Client: This site on human Sushi domain-containing protein 2 (SUSD2) mixes greasy strand residues with charged loops. How can a nanobody cover the former without leaving the latter short of polar partners?

The target sequence is: RLASAFGDPHFVTFDGTNFTFNGRGEYVLLEAALTDLRVQARAQPGTMSNGTETRGTGLTAVAVQEGNSDVVEVRLANRTGGLEVLLNQEVLSFTEQSWMDLKGMFLSVAAGDRVSIMLASGAGLEVSVQGPFLSVSVLLPEKFLTHTHGLLGTLNNDPTDDFTLHSGRVLPPGTSPQELFLFGANWTVHNASSL

The starting nanobody is: EVQLVESGGGLVQPGGSLRLSCAASGFTFSSYAMSWVRQAPGKGLEWIGRIYSGGNTNYNPSLKSLVTISRDNSKNTLYLQMNSLRAEDTATYYCAKGRWTFTSGTLEYTFDYWGQGTTVTVSS

This is the structural model for those sequences.
Amino acid sequence: RLASAFGDPHFVTFDGTNFTFNGRGEYVLLEAALTDLRVQARAQPGTMSNGTETRGTGLTAVAVQEGNSDVVEVRLANRTGGLEVLLNQEVLSFTEQSWMDLKGMFLSVAAGDRVSIMLASGAGLEVSVQGPFLSVSVLLPEKFLTHTHGLLGTLNNDPTDDFTLHSGRVLPPGTSPQELFLFGANWTVHNASSL
Amino acid sequence: EVQLVESGGGLVQPGGSLRLSCAASGFTFSSYAMSWVRQAPGKGLEWIGRIYSGGNTNYNPSLKSLVTISRDNSKNTLYLQMNSLRAEDTATYYCAKGRWTFTSGTLEYTFDYWGQGTTVTVSS
Repeated sequence: RLASAFGDPHFVTFDGTNFTFNGRGEYVLLEAALTDLRVQARAQPGTMSNGTETRGTGLTAVAVQEGNSDVVEVRLANRTGGLEVLLNQEVLSFTEQSWMDLKGMFLSVAAGDRVSIMLASGAGLEVSVQGPFLSVSVLLPEKFLTHTHGLLGTLNNDPTDDFTLHSGRVLPPGTSPQELFLFGANWTVHNASSL
Repeated sequence: EVQLVESGGGLVQPGGSLRLSCAASGFTFSSYAMSWVRQAPGKGLEWIGRIYSGGNTNYNPSLKSLVTISRDNSKNTLYLQMNSLRAEDTATYYCAKGRWTFTSGTLEYTFDYWGQGTTVTVSS
């Protein structure tokens, strides 16, 4: 099942719910206790090619860890306009198309502007550059059904509960933009749980 | 210009302890893994260990009980604490900055800058 986040930022949940959450900070895209999978993202104003900031926000970094895997962060590279990949907070340098086995994941980098991550569970991420922001896609195998939380929603074939708060309370369908902002803010990453 | 300057070497008795420092400049220290490498007189280079920017470490198994690598990102400084030193630990100790490169289908960590070294002599 596929979910995505792109643009300013626009989200498509695993069950197909669309929403926009124009927050600023670090947020939980996905948590799944089944495999101890955590995906977090940073939303902030982007930097245009002329050095000025965008008016809205979008994703500029995403980080992933599953269980005791290595931690991979993918972020916009300020100096080159492509992607920068960090392995356990260390910047990786790529000169060509690249593949590598990491602890608990497989990483592929294409042309410095697309990163694919396959996790030991079979979960996958694809990160690419889209204008001043990242485009992030997350693919989950069927075993994650009923086991997901965060901004990408619950994977249960029922889009009416995709806006589940950290407490477990569900916001109804047709929630206003102001209420969607509260949903997004509810999934804020605090310093102690940041990847 | 990247610069790495080691210090803290000298003469120490067997069983003693010594802490080496490496002052780094000319790059964003907090974004790079740093390594210690040593070379005994007349011998080849021996990798001691690496510390990642977040503080995780990876050590040469034969030296793990002897050494602790640490860093202070606010001071751009890398440290090597050595304990229970023996005459065989006599060497020139280098800090090195590396980077990961992915060439020819393999991921390699290569050292692109080295310090001048600091000499440690363990002698009774």

Consultant: It needs both shape and chemistry to match, and the starting design has no reliable bound pose. All structures and binding effects here are predicted, not measured. Numbering runs sequentially along each chain, not by an antibody scheme.

Client: How do Trp100His and Phe102Tyr, in the binder's CDR3, alter the interaction?

Consultant: The predicted interaction stays just as poor. Both rings become more polar, but neither version settles convincingly on the target, so there are no contacts to compare. The start remains the baseline.

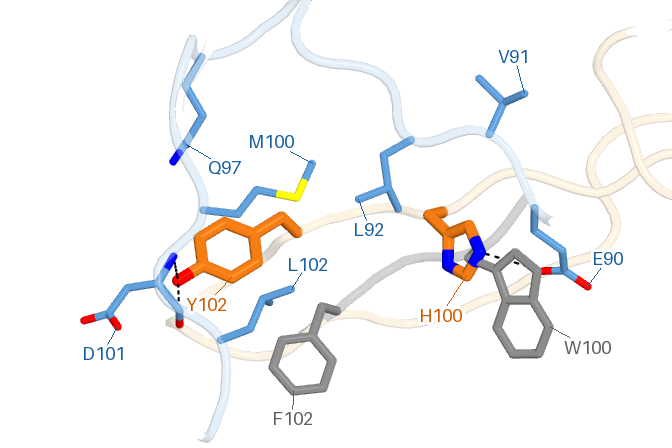
Trp100His and Phe102Tyr near target Gln97, Met100 and Asp101, with the old binder overlaid on the new pose; old side chains are gray, new ones orange and target residues blue. The close-ups each come from a single predicted structure, whose polar contacts are dashed; the text counts only contacts that most of the models share.

Client: Does a design with Asn56Ser, Asn58Ser and Thr106Tyr gain or lose affinity?

Consultant: It gains a great deal of predicted affinity and becomes the baseline. A defined pose appears: in CDR2, Ser56 hydrogen-bonds to target Asp70 and rests against target Lys103, which binder Ser58 grazes. In CDR3, Tyr106 skims target Ala120, Ser121, Gly122 and Lys143. The smaller serines may let CDR2 approach the charged loops, though no replacement can be credited individually.

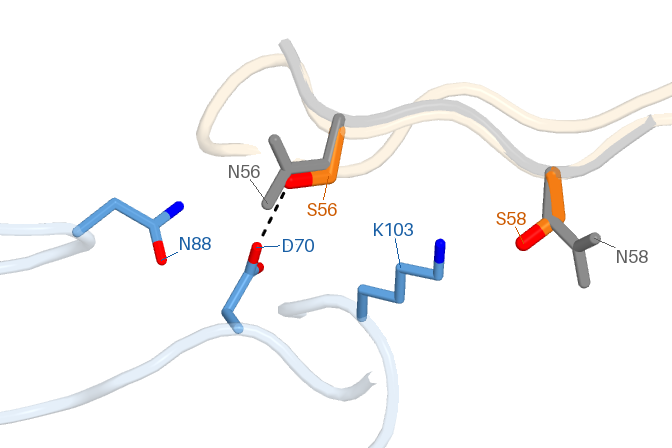
Asn56Ser and Asn58Ser beside target Asp70, Asn88 and Lys103, with the old binder overlaid on the new pose.

Client: Do Arg50Val and Tyr106Thr reduce the binder's hold?

Consultant: Yes, the modelled hold is reduced, and both are dropped. Neither residue at CDR2 position 50 steadily contacts the target, and binder Thr106 brushes the same residues as tyrosine. The contacts leave this loss unexplained.

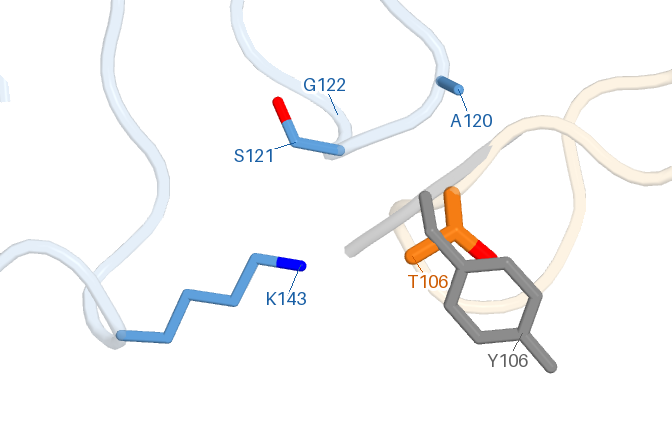
Tyr106Thr beside target Ala120, Ser121, Gly122 and Lys143.

Client: Does Phe102Trp sacrifice binding strength?

Consultant: No, predicted strength is roughly preserved, and the baseline stands. The larger ring still lies against target Met118 and also reaches Gly122, but binder Leu107 loses contact with target Met105. These effects may cancel.

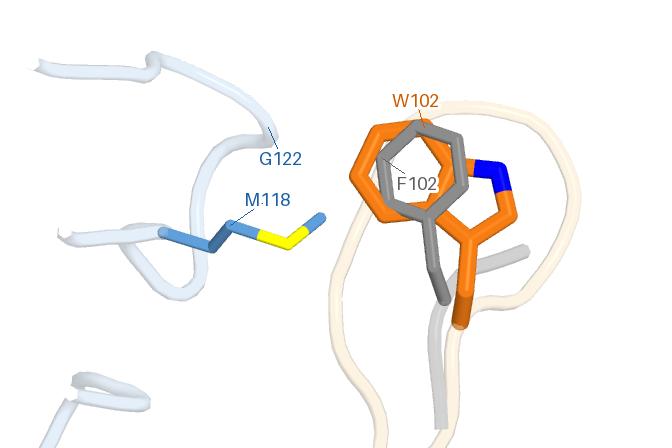
Phe102Trp beside target Met118 and Gly122.

Client: How does a design with Ser30Arg, Tyr106Thr and Glu108Thr bind?

Consultant: It is expected to bind much like the baseline, which stays. In CDR1, Ser30's hydrogen bond to target Gln97 gives way to an arginine that lies along target Glu96 and Gln97, forming a salt bridge with the glutamate. Binder Thr106 settles against target Ser121, while binder position 108 has no lasting contact either way. The new charge pair comes with no evident net benefit.

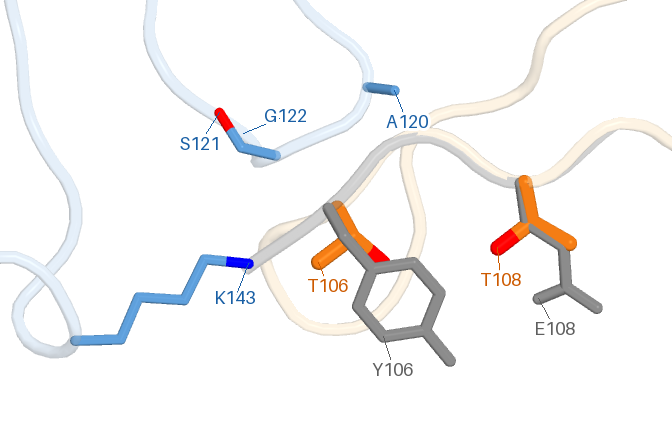
Tyr106Thr and Glu108Thr with target Ala120, Ser121, Gly122 and Lys143.

Client: What do Ser58Asp, Trp100Tyr and Thr101Arg do to the interaction?

Consultant: The computed interaction is enhanced, and all three join the baseline. Binder Asp58 turns a glancing contact with target Lys103 into a salt bridge. Binder Trp100 lies against target Asp101 and Gly104, hydrogen-bonding to the backbone of Leu102 and Met105; tyrosine instead covers target Asp101, Met105 and Phe106 and bonds to the backbone of Leu102 and Gly104. Binder position 101 stays unengaged, while binder Ser53 gains contact with target Asp101, and binder Phe102 with target Gly122. Charge pairing, a better-seated ring or both could be responsible.

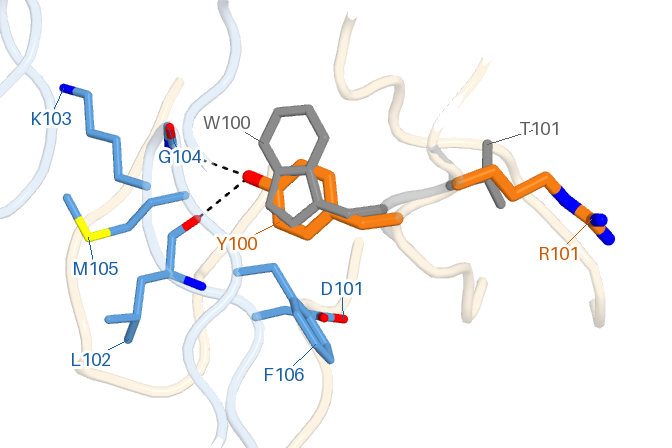
Trp100Tyr and Thr101Arg with the target stretch from Asp101 to Phe106.

Client: Is affinity gained or lost with Ser30Gln, Ser31Thr, Gly54Phe and Thr57Glu?

Consultant: Predicted affinity falls steeply, so none is kept. Binder Gln30 loses the hydrogen bond to target Gln97. Binder Thr31 still meets target Trp99 but no longer bonds to its backbone. Binder position 57 only grazes target Lys103, as before. In CDR2, Phe54 presses on target Leu87, Leu92 and Met100, a region glycine hardly reaches. Despite some gains elsewhere, binder Tyr32 and Ser53 lose their packing, suggesting that the added bulk displaces neighbours.

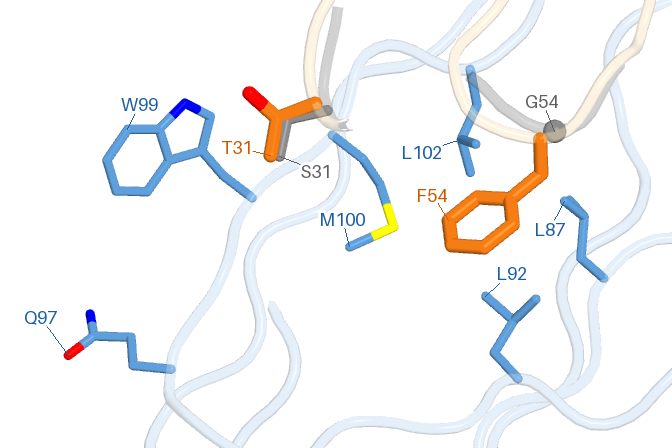
Ser31Thr and Gly54Phe among target Leu87, Leu92, Trp99 and Met100.

Client: Do Ser30His, Thr57Glu, Tyr100Lys and Tyr106Leu loosen the hold?

Consultant: Yes, the predicted hold is greatly reduced, and the baseline is unchanged. Binder Lys100 forms a salt bridge with target Asp101 but gives up tyrosine's packing against target Met105 and Phe106. Binder His30 hydrogen-bonds to target Glu96 instead of Gln97, and binder positions 57 and 106 remain marginal. Elsewhere in the binder, Thr28 and Ala33 gain contacts while Tyr52 and Ser53 lose some. A charge pair may be a poor substitute for the ring, though that replacement is not isolated.

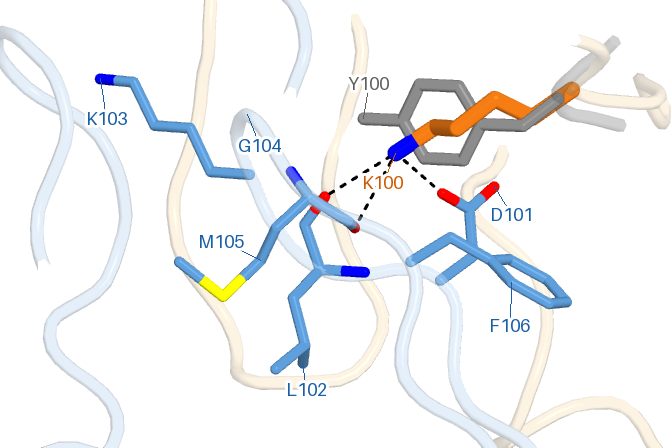
Tyr100Lys with the target stretch from Asp101 to Phe106.

Client: Is strength sacrificed with Thr28Lys, Ser30Arg, Phe102Trp and Tyr106Thr?

Consultant: No, computed strength improves slightly, making this the baseline. Binder Arg30 again trades a hydrogen bond for a salt bridge with target Glu96, while binder Lys28 gives up threonine's faint contacts there. Binder Trp102 and Thr106 keep their predecessors' partners, and binder Tyr109 now meets target Asp101. The source of so small a gain is uncertain.

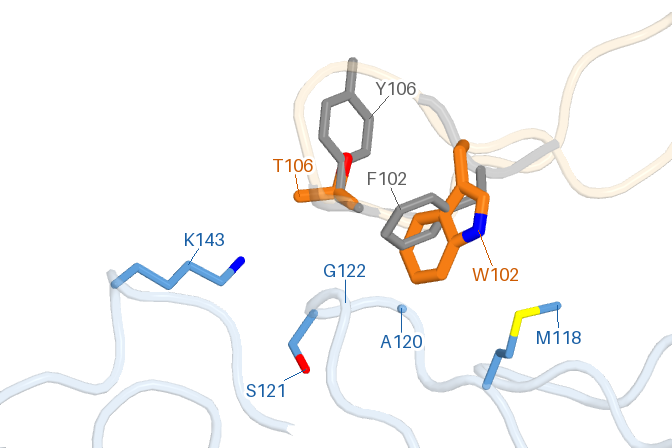
Phe102Trp and Tyr106Thr near target Met118, Ala120, Gly122 and Lys143.

Client: How does binding compare after Tyr32Ile and Gly54Trp?

Consultant: It is predicted to be far weaker, and both are discarded. No dependable pose remains. In the baseline, binder Tyr32 leans on target Trp99, and binder Gly54 skims target Leu87, Met100 and Leu102. Losing the aromatic contact, crowding the glycine's space or both may be to blame.

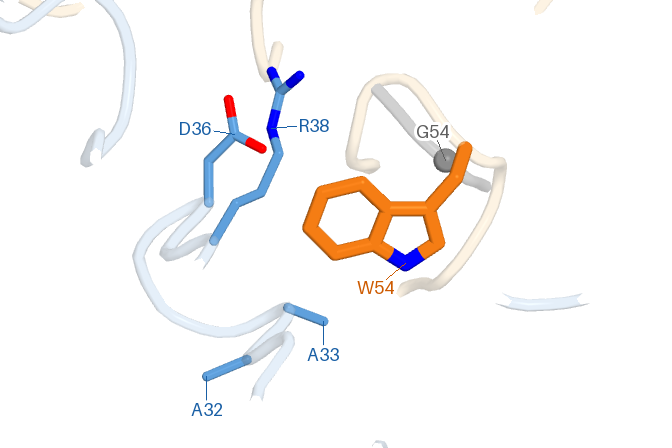
Gly54Trp with target Ala32, Ala33, Asp36 and Arg38, with the old binder overlaid on the new pose.

Client: How do Asp58Ser, Arg101Val and Thr103Val affect the interaction?

Consultant: They leave the modelled interaction essentially unaltered and are not adopted. Binder Ser58 loses the salt bridge to target Lys103, and binder positions 101 and 103 remain without steady partners. Binder Tyr109 gains a hydrogen bond to target Asp101, while binder Leu107 slips off target Met105. The bridge seems dispensable in this combination.

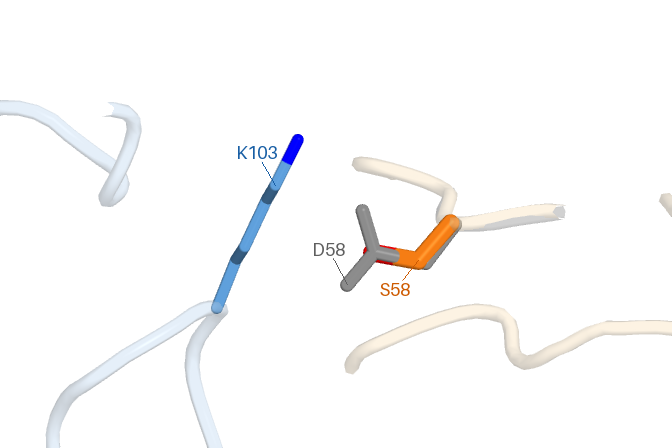
Asp58Ser beside target Lys103.

Client: Does Thr106Leu alone gain or lose affinity?

Consultant: Neither; predicted affinity is about the same, so threonine stays. Leucine rests on target Ser121, which threonine only brushes, and binder Lys28 gains a hydrogen bond to the backbone of target Glu96. Binder position 106 appears tolerant.

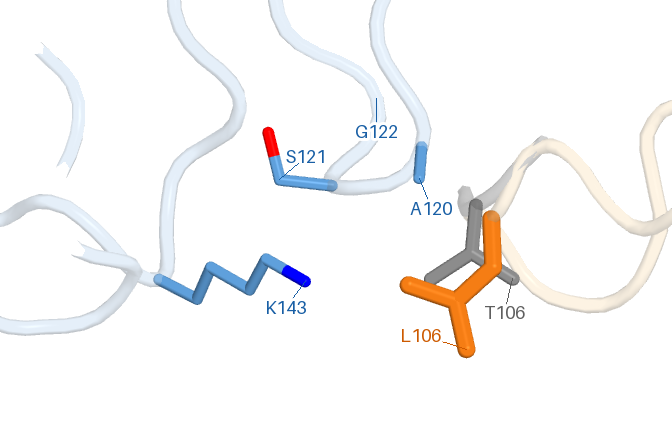
Thr106Leu beside target Ala120, Ser121, Gly122 and Lys143.

Client: Do Asp58Ser, Arg101Thr and Leu107Ile reduce the hold?

Consultant: Yes, the computed hold is reduced, and the baseline stands. Binder Ile107 keeps leucine's backbone hydrogen bond to target Ala120 and its packing on target Leu119 and Ala120, but loses target Met105 and Met118. Branching nearer the backbone may limit its reach toward these methionines. Binder position 101 remains unengaged, but the salt bridges to target Lys103 and Glu96 also vanish, so the cause may be shared.

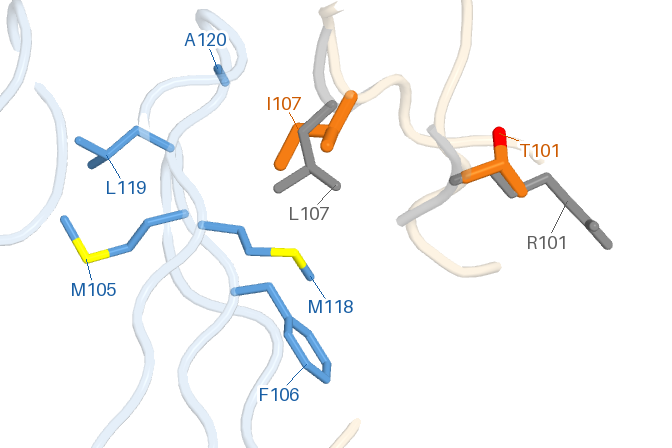
Leu107Ile and Arg101Thr with target Met105, Met118, Leu119 and Ala120.

Client: Do Asp58Ser, Arg101Thr and Thr106Asp sacrifice strength?

Consultant: Yes, a little predicted strength is sacrificed, and none is carried forward. Binder Asp106 replaces light contacts with a salt bridge to target Lys143, binder Ser58 loses the one to target Lys103, and binder position 101 still lacks a steady partner. The new pair may not repay the cost of stripping water from its charges.

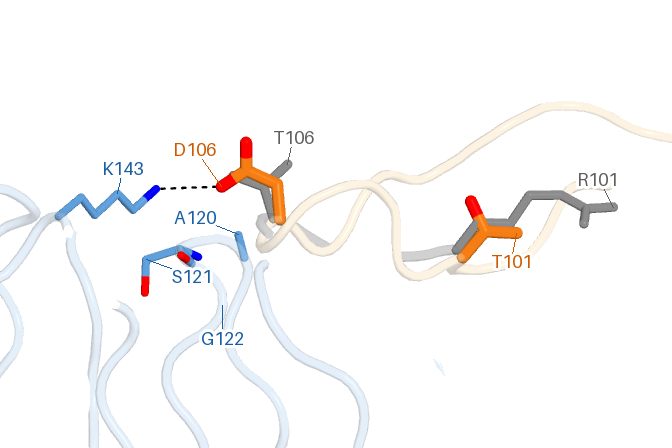
Thr106Asp and Arg101Thr with target Ala120, Ser121, Gly122 and Lys143.

Client: Which design is best overall?

Consultant: The one carrying Thr28Lys, Ser30Arg, Asn56Ser, Asn58Asp, Trp100Tyr, Thr101Arg and Phe102Trp relative to the start. It is predicted to bind far better, with a confidently modelled interface.

Its sequence is: EVQLVESGGGLVQPGGSLRLSCAASGFKFRSYAMSWVRQAPGKGLEWIGRIYSGGSTDYNPSLKSLVTISRDNSKNTLYLQMNSLRAEDTATYYCAKGRYRWTSGTLEYTFDYWGQGTTVTVSS

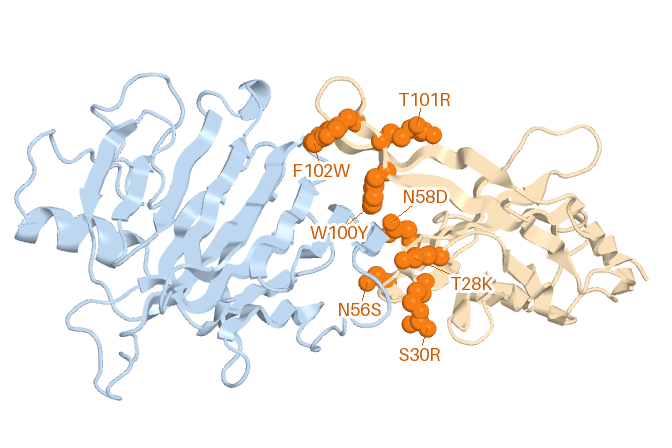
The whole final complex, with the target pale blue, the binder pale orange and side chains that differ from the start as orange spheres.

Client: What does this target want from a binder?

Consultant: In CDR3, the predictions favor Tyr100, which combines ring packing with hydrogen bonds to the target backbone, an aromatic residue at 102 against target Met118, and Leu107 reaching target Met105 and Met118. In CDR1 and CDR2, they favor serines at 31 and 53, whose backbones pair with that of target Asp101, Ser56 bonding to target Asp70, Tyr32 against target Trp99, and Tyr52 along target Asp101 to Lys103. Binder Arg30 and Asp58 complement target Glu96 and Lys103, although salt bridges do not reliably improve predicted binding.

The predictions argue against bulk at binder position 54, losing the rings at 32 or 100, isoleucine at 107, and possibly replacing Arg50. Each warning is an inference from replacements made in combination.